# Shaping a helical minibinder against an FHA domain

The starting design was a minibinder of 72 residues in three helices, set against an FHA domain-containing protein from Chloroflexota. Every structure and outcome here is a computed prediction, and none comes from an assay.

Target sequence: MSDLLLPRPLLIRLHEDVERAEYLLEQDRYTIGRLAGVCEILVRRPTVSRIHARLERVGSHFVLHDLSRNHTFVNHTLLTGPYTLADRDVIGLSSPEPLLRFIDSDPTLVTAGPLHLDENSMRFLWDHRPLDLTPSQWRLLNYLYQHRGQVCTREQCAQAIWGAEYLPGMDAENLDKVVSGLRARLRDVDPEADPIEVRRGVGYMLRTA

Starting binder sequence: MSEQLEKLKEELEALLEKDLTRAEWLEEGSEIFEKLTDFYEANKDEMSEEEKKFAEEVMEFFLKSFERVMSQ

This is the structural model for those sequences.
Amino acid sequence: MSDLLLPRPLLIRLHEDVERAEYLLEQDRYTIGRLAGVCEILVRRPTVSRIHARLERVGSHFVLHDLSRNHTFVNHTLLTGPYTLADRDVIGLSSPEPLLRFIDSDPTLVTAGPLHLDENSMRFLWDHRPLDLTPSQWRLLNYLYQHRGQVCTREQCAQAIWGAEYLPGMDAENLDKVVSGLRARLRDVDPEADPIEVRRGVGYMLRTA
Amino acid sequence: MSEQLEKLKEELEALLEKDLTRAEWLEEGSEIFEKLTDFYEANKDEMSEEEKKFAEEVMEFFLKSFERVMSQ
């Protein structure tokens, strides 16, 4: 990953069970699974189906299709239909654990300023100071962080927090409470911290630096 | 024809008669395909030309069928 000019879009490996470190998505179709000779993206994990998922280019986007018995996950959330991948989405196969990341932008242009995720501890830091987050606050911040610089709809944010327990309409006030709490945790460590933008009528965005 | 190829032929014939969902067909078909390719790679130097041709034709059938099914 020292070569910042790898062609976009691409998938990058997040786990050693995935055969290659990077997959340049130059073709229109890719199959993901355990079966050599059929799948271009090989994953050596017994719970992954032989033919688990398929990427198809549709216009300027890639759409992910689940073909498996044990399910496919995007951003830790169960996939229930075809899904258009967004920059920095993570993909899990048979479990929410991410195995691949979709990249469609230059990563050197997308920073979150003082906010960083320490991947060893899975803990967020603001200017090197750890944030003490509830599970709901952590899931929201992680979703915004993985999609920093992009507006995340209220539904997307709610899905990130509550996943399979998400009920549209019931979560509207609860989302705003989680956001308010998250902002409070940021201000506990830095009173000037205000990295989460509201986009009225749409959702929230983590500001890039 | 070897006993293993006859078993795989029977499995293929059974698969073709089933009324399966896309996911079920991909699961069962990919299992047969994997058994066939494993057998072919392990035994191709000892297989007759007729046996190799049969195996290769079935593998091609599956590859085309996987593509067609995944595109539906």

The binder's second helix lay along the target's loops. Its Arg22, Leu26, Ser30 and Phe33 rested on a hydrophobic patch formed by target Leu35, Val38, Ile51 and Leu67, while its Glu27, Glu31 and Glu34 gathered around target Arg50. From the third helix, binder Phe66 covered target Val38 and Ile51, Met70 lay against target Arg54 and Leu67, and Glu67 formed salt bridges with Arg29 and Arg54 on the target's strands.

Each round introduced one or more substitutions into the binder and was compared with the best design so far.

## The second helix and the target's loops

Round 1 combined p.Arg22Asn/p.Glu27Tyr/p.Glu67Gln. Arg22 had touched target Leu67, Glu27 had paired with target Arg50 and leaned on Arg69, and Glu67 had bridged target Arg29 and Arg54. The variant ranked worse. Tyr27 still met Arg69, but Asn22 and Gln67 had no lasting contacts, and binder Leu26 came off the hydrophobic patch. Removing two acids from an arginine-rich site probably outweighed a new salt bridge between binder Glu34 and target Arg34.

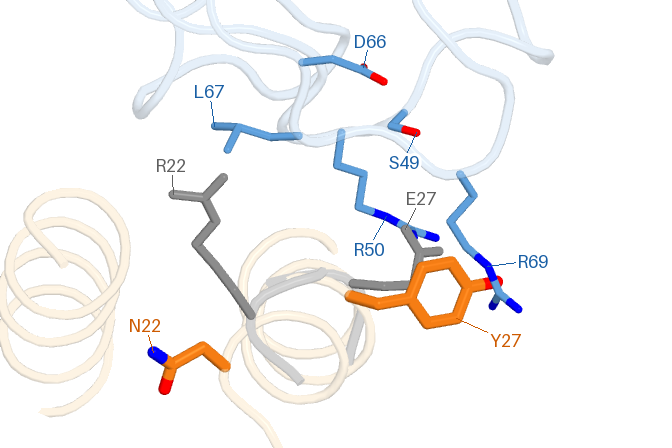
Substitutions p.Glu27Tyr and p.Arg22Asn near target Arg50, Leu67 and Arg69, with old side chains in gray, new ones in orange and target residues in blue. Here and below, any dashes link polar atoms that lie close in one sampled model; the text goes by what most predictions agree on, which may be fewer bonds.

Round 2 tried p.Thr37Tyr, at a position with no steady hold on the target. It ranked better and was carried forward. Tyr37 packed on target Ala36 and Gly37, and binder Phe33 and Leu63 gained contacts with target Gly37 and Val38 respectively, although Arg22 and Leu26 loosened at the other end. Small loop residues leave backbone exposed, and a flat ring likely covered it where threonine could not reach.

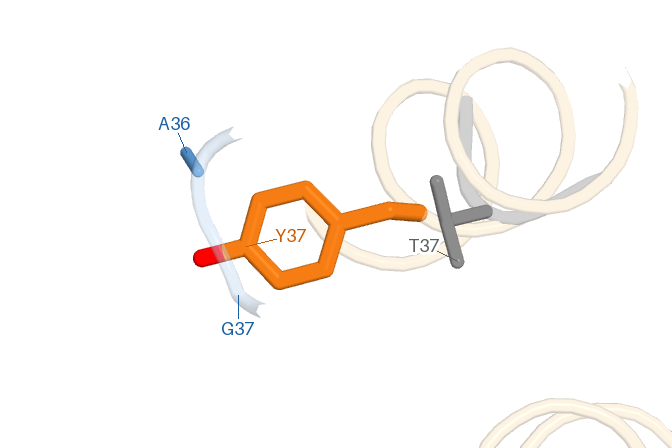
The p.Thr37Tyr substitution beside target Ala36 and Gly37.

In round 3, p.Leu26Tyr/p.Glu27Arg replaced residues that now only grazed the target, Leu26 at Ile51 and Glu27 at Arg50 and Arg69. This pair ranked far worse, with no reliable binding pose predicted. An arginine facing arginines could have been repelled, or the tyrosine may have been too bulky.

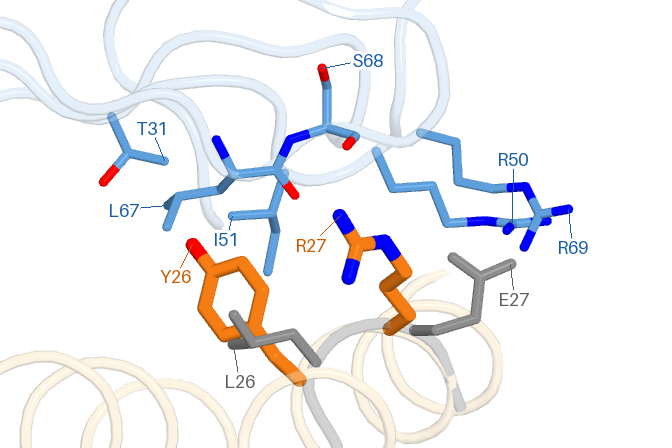
Substitutions p.Leu26Tyr and p.Glu27Arg overlaid on the earlier pose, near target Arg50, Ile51, Leu67 and Arg69.

Round 4 brought p.Leu26Ile/p.Phe33Asn. Leu26 had brushed target Ile51, and Phe33 had covered target Leu35, Gly37 and Val38. The design ranked far worse and could not be placed with confidence. The likelier cause was asparagine, a small polar replacement for a ring on a greasy surface.

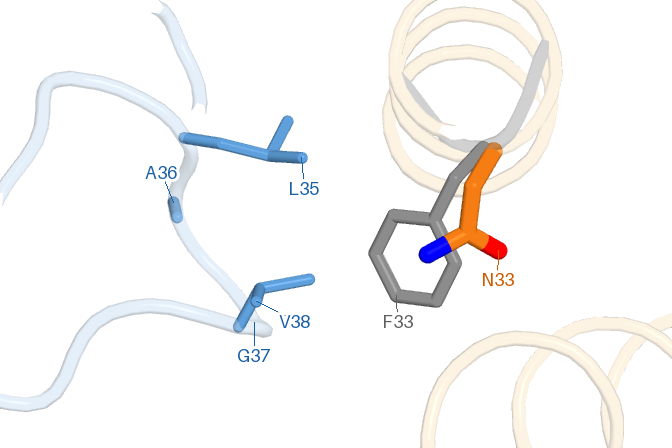
The p.Phe33Asn substitution overlaid on the earlier pose, by target Leu35, Gly37 and Val38.

Round 5, p.Phe39Tyr, altered a residue that stood clear of the target. The ranking hardly moved. Tyr39 stayed clear too, so its added hydroxyl apparently had little to offer.

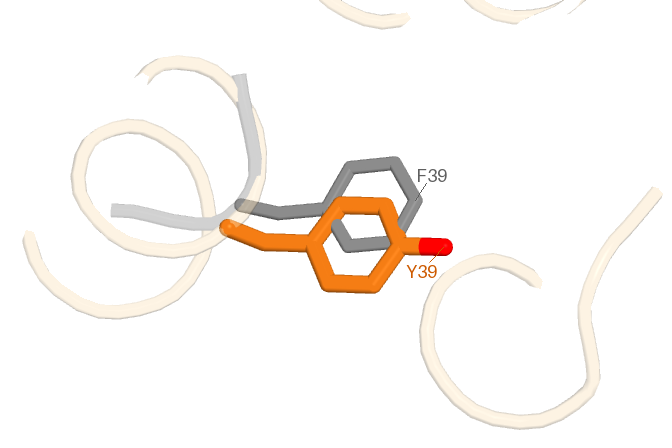
The p.Phe39Tyr substitution, with no target residue near enough to draw.

## The acids, the first helix and the strand arginines

Round 6 turned two acids into amides with p.Glu34Gln/p.Glu67Gln. Glu34 had paired with target Arg34 and Arg50 and rested on Leu35, while Glu67 had paired with target Arg29 and Arg54. The result ranked far worse, and no dependable pose emerged. Glutamine keeps glutamate's shape without its charge, which suggests that charge mattered at one or both positions.

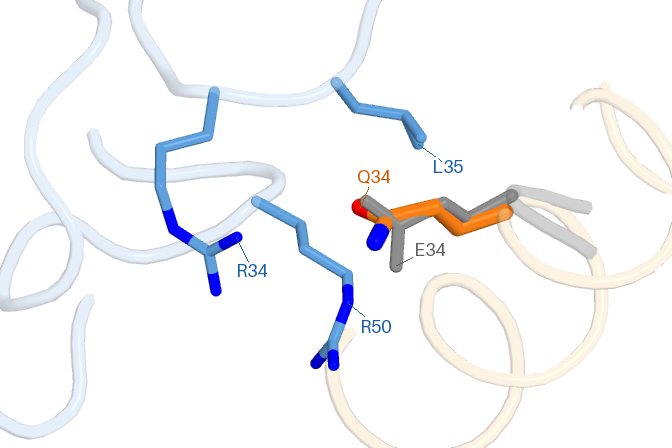
The p.Glu34Gln substitution among target Arg34, Leu35 and Arg50.

Round 7 made p.Glu3Pro in the first helix, away from the target. It ranked about level. Pro3 made no steady contact either, and proline is often tolerated in a helix's opening turn.

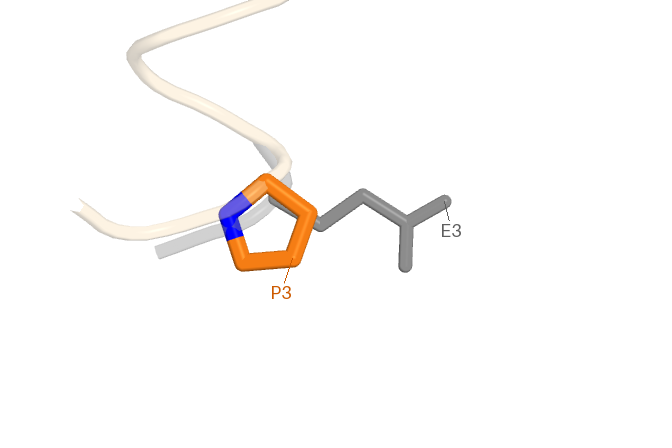
The p.Glu3Pro substitution, too far from the target for any of its residues to appear.

Round 8 tested p.Glu27Met/p.Glu31Arg/p.Met70Leu. Glu27 had skimmed target Arg50 and Arg69, Glu31 had lain against Arg50, and Met70 against target Arg54 and Leu67. Together they ranked far worse, leaving the binder's placement uncertain. Losing two acids and adding a positive charge near Arg50 was a plausible cause, though leucine may have contributed.

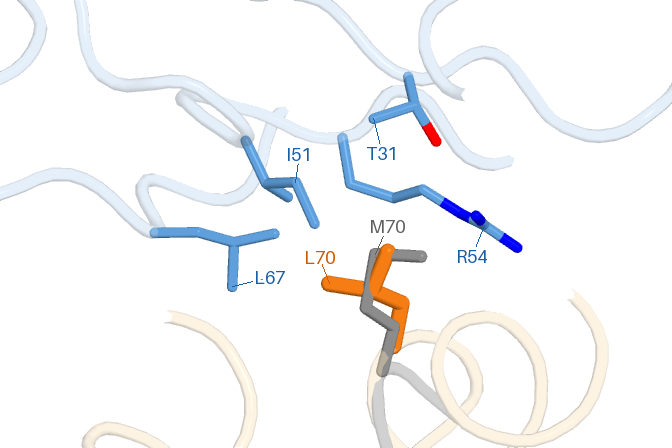
The p.Met70Leu substitution overlaid on the earlier pose, near target Ile51, Arg54 and Leu67.

Round 9 was p.Glu34Asp/p.Glu67Gln/p.Met70Leu, changing the acid at target Arg34 and Arg50, the acid at target Arg29 and Arg54, and the methionine at target Arg54 and Leu67. It ranked far worse, again without a trustworthy pose. Gln67 could form no salt bridges, and the shorter Asp34 and branched Leu70 may have fitted poorly, but their effects could not be separated.

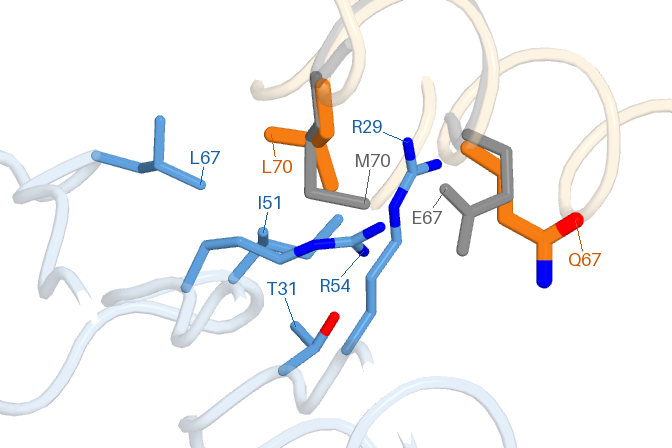
Substitutions p.Met70Leu and p.Glu67Gln overlaid on the earlier pose, near target Arg29, Arg54 and Leu67.

In round 10, p.Leu26Ile/p.Glu67Asp revisited the light contact with target Ile51 and the bridges to target Arg29 and Arg54. The variant ranked about the same and was not kept. Ile26 packed on Ile51, and Asp67 preserved both bridges. Charge thus seemed more important than length at position 67, and the tolerance of Ile26 pointed further toward Asn33 as the problem in round 4.

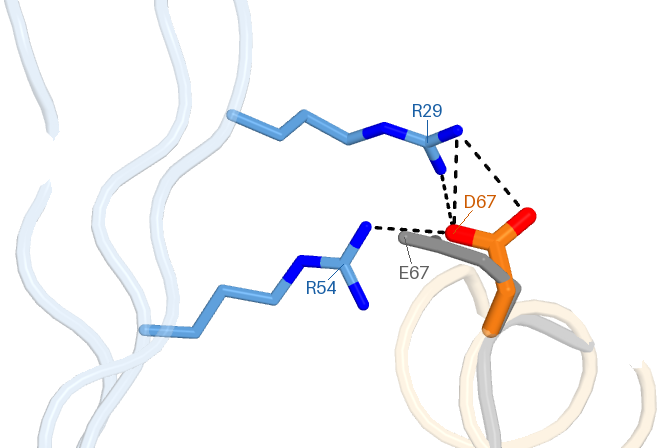
The p.Glu67Asp substitution facing target Arg29 and Arg54.

Round 11 introduced p.Ser71Arg, where serine had just reached target Arg29. This one ranked worse. Arg71 put its positive charge close to Arg29, so repulsion was the probable reason.

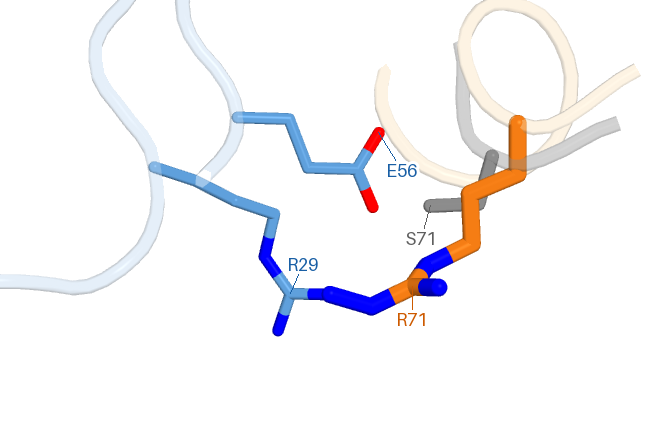
The p.Ser71Arg substitution near target Arg29 and Glu56.

## The hydrophobic patch and its rim

Round 12 combined p.Leu8Val/p.Ser30Gly/p.Leu63Lys. Leu8 had no steady target contact, Ser30 had rested on target Arg50 and Ile51, and Leu63 on target Val38. The trio ranked better and became the best design so far. Val8 remained off the interface, Gly30 lightly touched target Leu35 and Arg50, and Lys63 grazed target Gly37. These fainter contacts did not explain the gain. Glycine may have let the helix settle closer, but it was never tested alone.

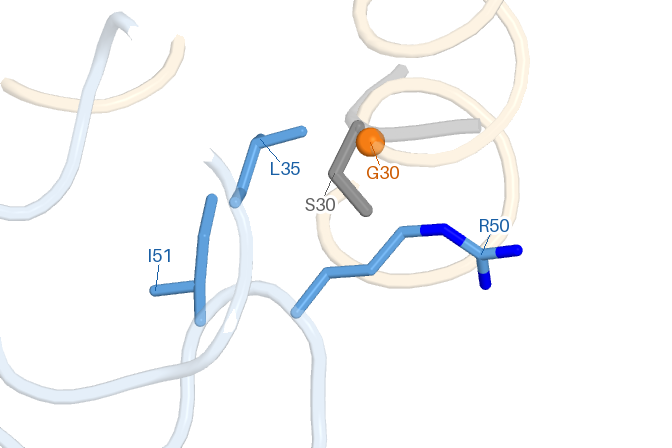
The p.Ser30Gly substitution against target Leu35, Arg50 and Ile51.

Round 13 tried p.Leu26Phe/p.Phe33Met, with Leu26 now sitting on target Ile51 and Phe33 on target Leu35, Gly37 and Val38. It ranked far worse. Phe26 reached both Ile51 and Leu67, and binder Met70 picked up Ile51, while Met33 kept Leu35 and Val38 but lost Gly37. The contacts hardly accounted for so large a drop. Perhaps a flexible chain covered the loop less well than a ring, or Phe26 crowded its site.

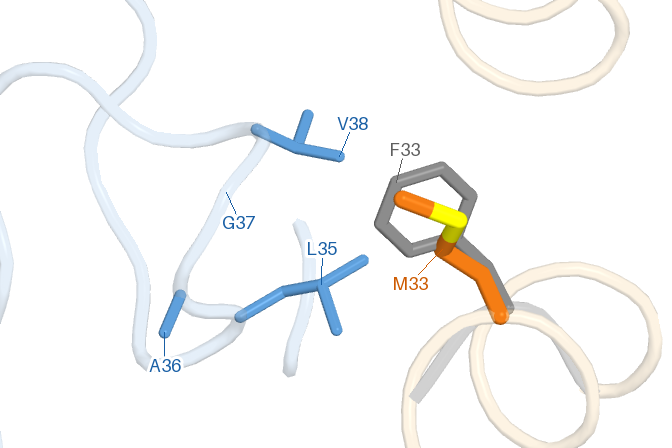
The p.Phe33Met substitution by target Leu35, Gly37 and Val38.

Round 14 made p.Met70Asn alone, replacing the side chain that lay on target Arg54 and Leu67. The design ranked worse. Asn70 barely reached either, and binder Glu67 lost its bridge to Arg54. New backbone hydrogen bonds, linking binder Phe66 to target Arg54 and binder Glu67 to target Arg29, did not compensate. Methionine's long nonpolar chain probably filled this spot better.

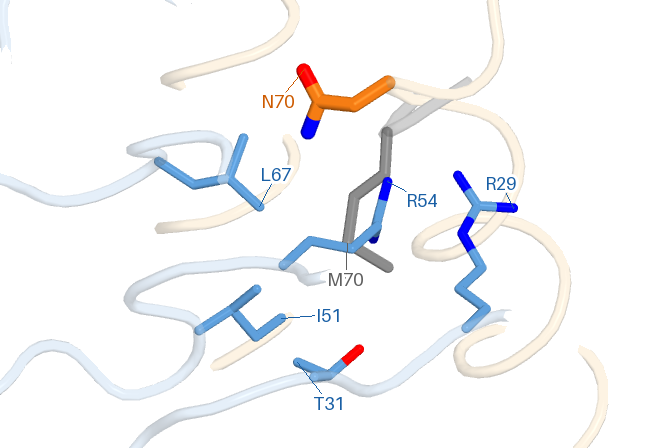
The p.Met70Asn substitution near target Arg29, Arg54 and Leu67.

In round 15, p.Ala23Gln/p.Leu36Ala changed two residues that had no regular contact with the target. The pair ranked better, and both were kept. Gln23 hydrogen-bonded to the backbone of target Ser68, Ala36 stayed off the interface, and binder Glu34 gave up its bridge to target Arg34. Glutamine's longer polar reach was a reasonable explanation, though Ala36 may also have helped indirectly.

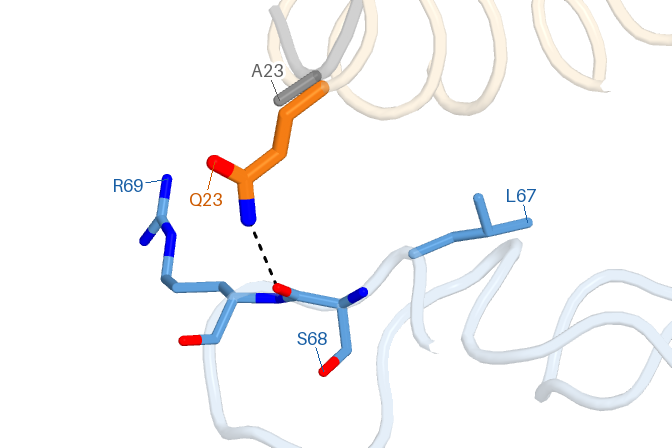
The p.Ala23Gln substitution beside target Leu67, Ser68 and Arg69.

Round 16 tested p.Phe33Trp/p.Met70Arg, at the ring on target Leu35, Gly37 and Val38 and the methionine on target Arg54 and Leu67. It ranked far worse, and the prediction settled on no credible pose. Tryptophan may have been too large, and Arg70 would have brought like charge next to Arg54.

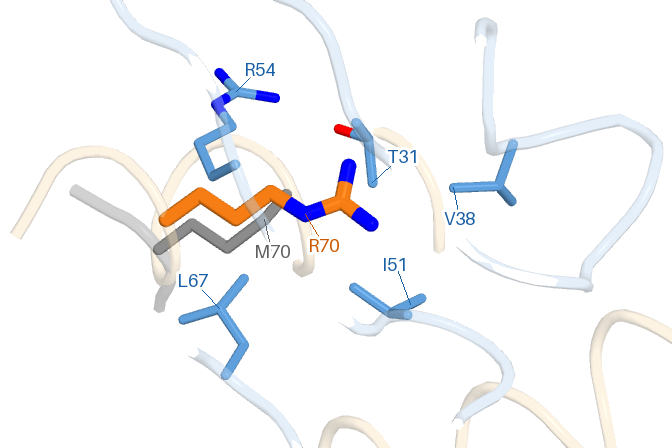
The p.Met70Arg substitution overlaid on the earlier pose, near target Ile51, Arg54 and Leu67.

## The whole interface

The best design overall came from round 15 and carried p.Leu8Val/p.Ala23Gln/p.Ser30Gly/p.Leu36Ala/p.Thr37Tyr/p.Leu63Lys. It ranked far better than the start, with a confidently predicted interface.

Final binder sequence: MSEQLEKVKEELEALLEKDLTRQEWLEEGGEIFEKAYDFYEANKDEMSEEEKKFAEEVMEFFKKSFERVMSQ

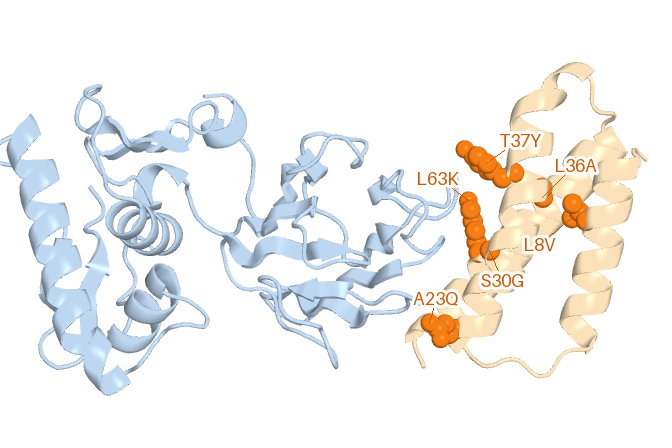
The final complex, with the target in pale blue, the binder in pale orange and side chains that differ from the start as orange spheres.

The predictions favored a nonpolar centre on the binder, with Phe33 over target Leu35, Gly37 and Val38, an aliphatic residue at 26 on target Ile51 and Leu67, and Met70 on target Arg54 and Leu67. Binder Phe66, never varied, covered target Val38 and Ile51. At the edges, they favored Tyr37 over target Ala36 and Gly37, the clearest single gain. The best design also had glycine at 30 and Gln23 reaching the backbone of target Ser68, though neither was tested alone.

Around that centre, the predictions favored acids facing the target's arginines: Glu27 at Arg69, Glu31 and Glu34 at Arg50, and glutamate or aspartate at 67 for Arg29 and Arg54. They argued against placing arginine near those residues or shrinking Met70 to a polar side chain. Neutralizing the acids, replacing Phe33 and putting a ring at 26 also looked best avoided, although those changes were only tried in combinations.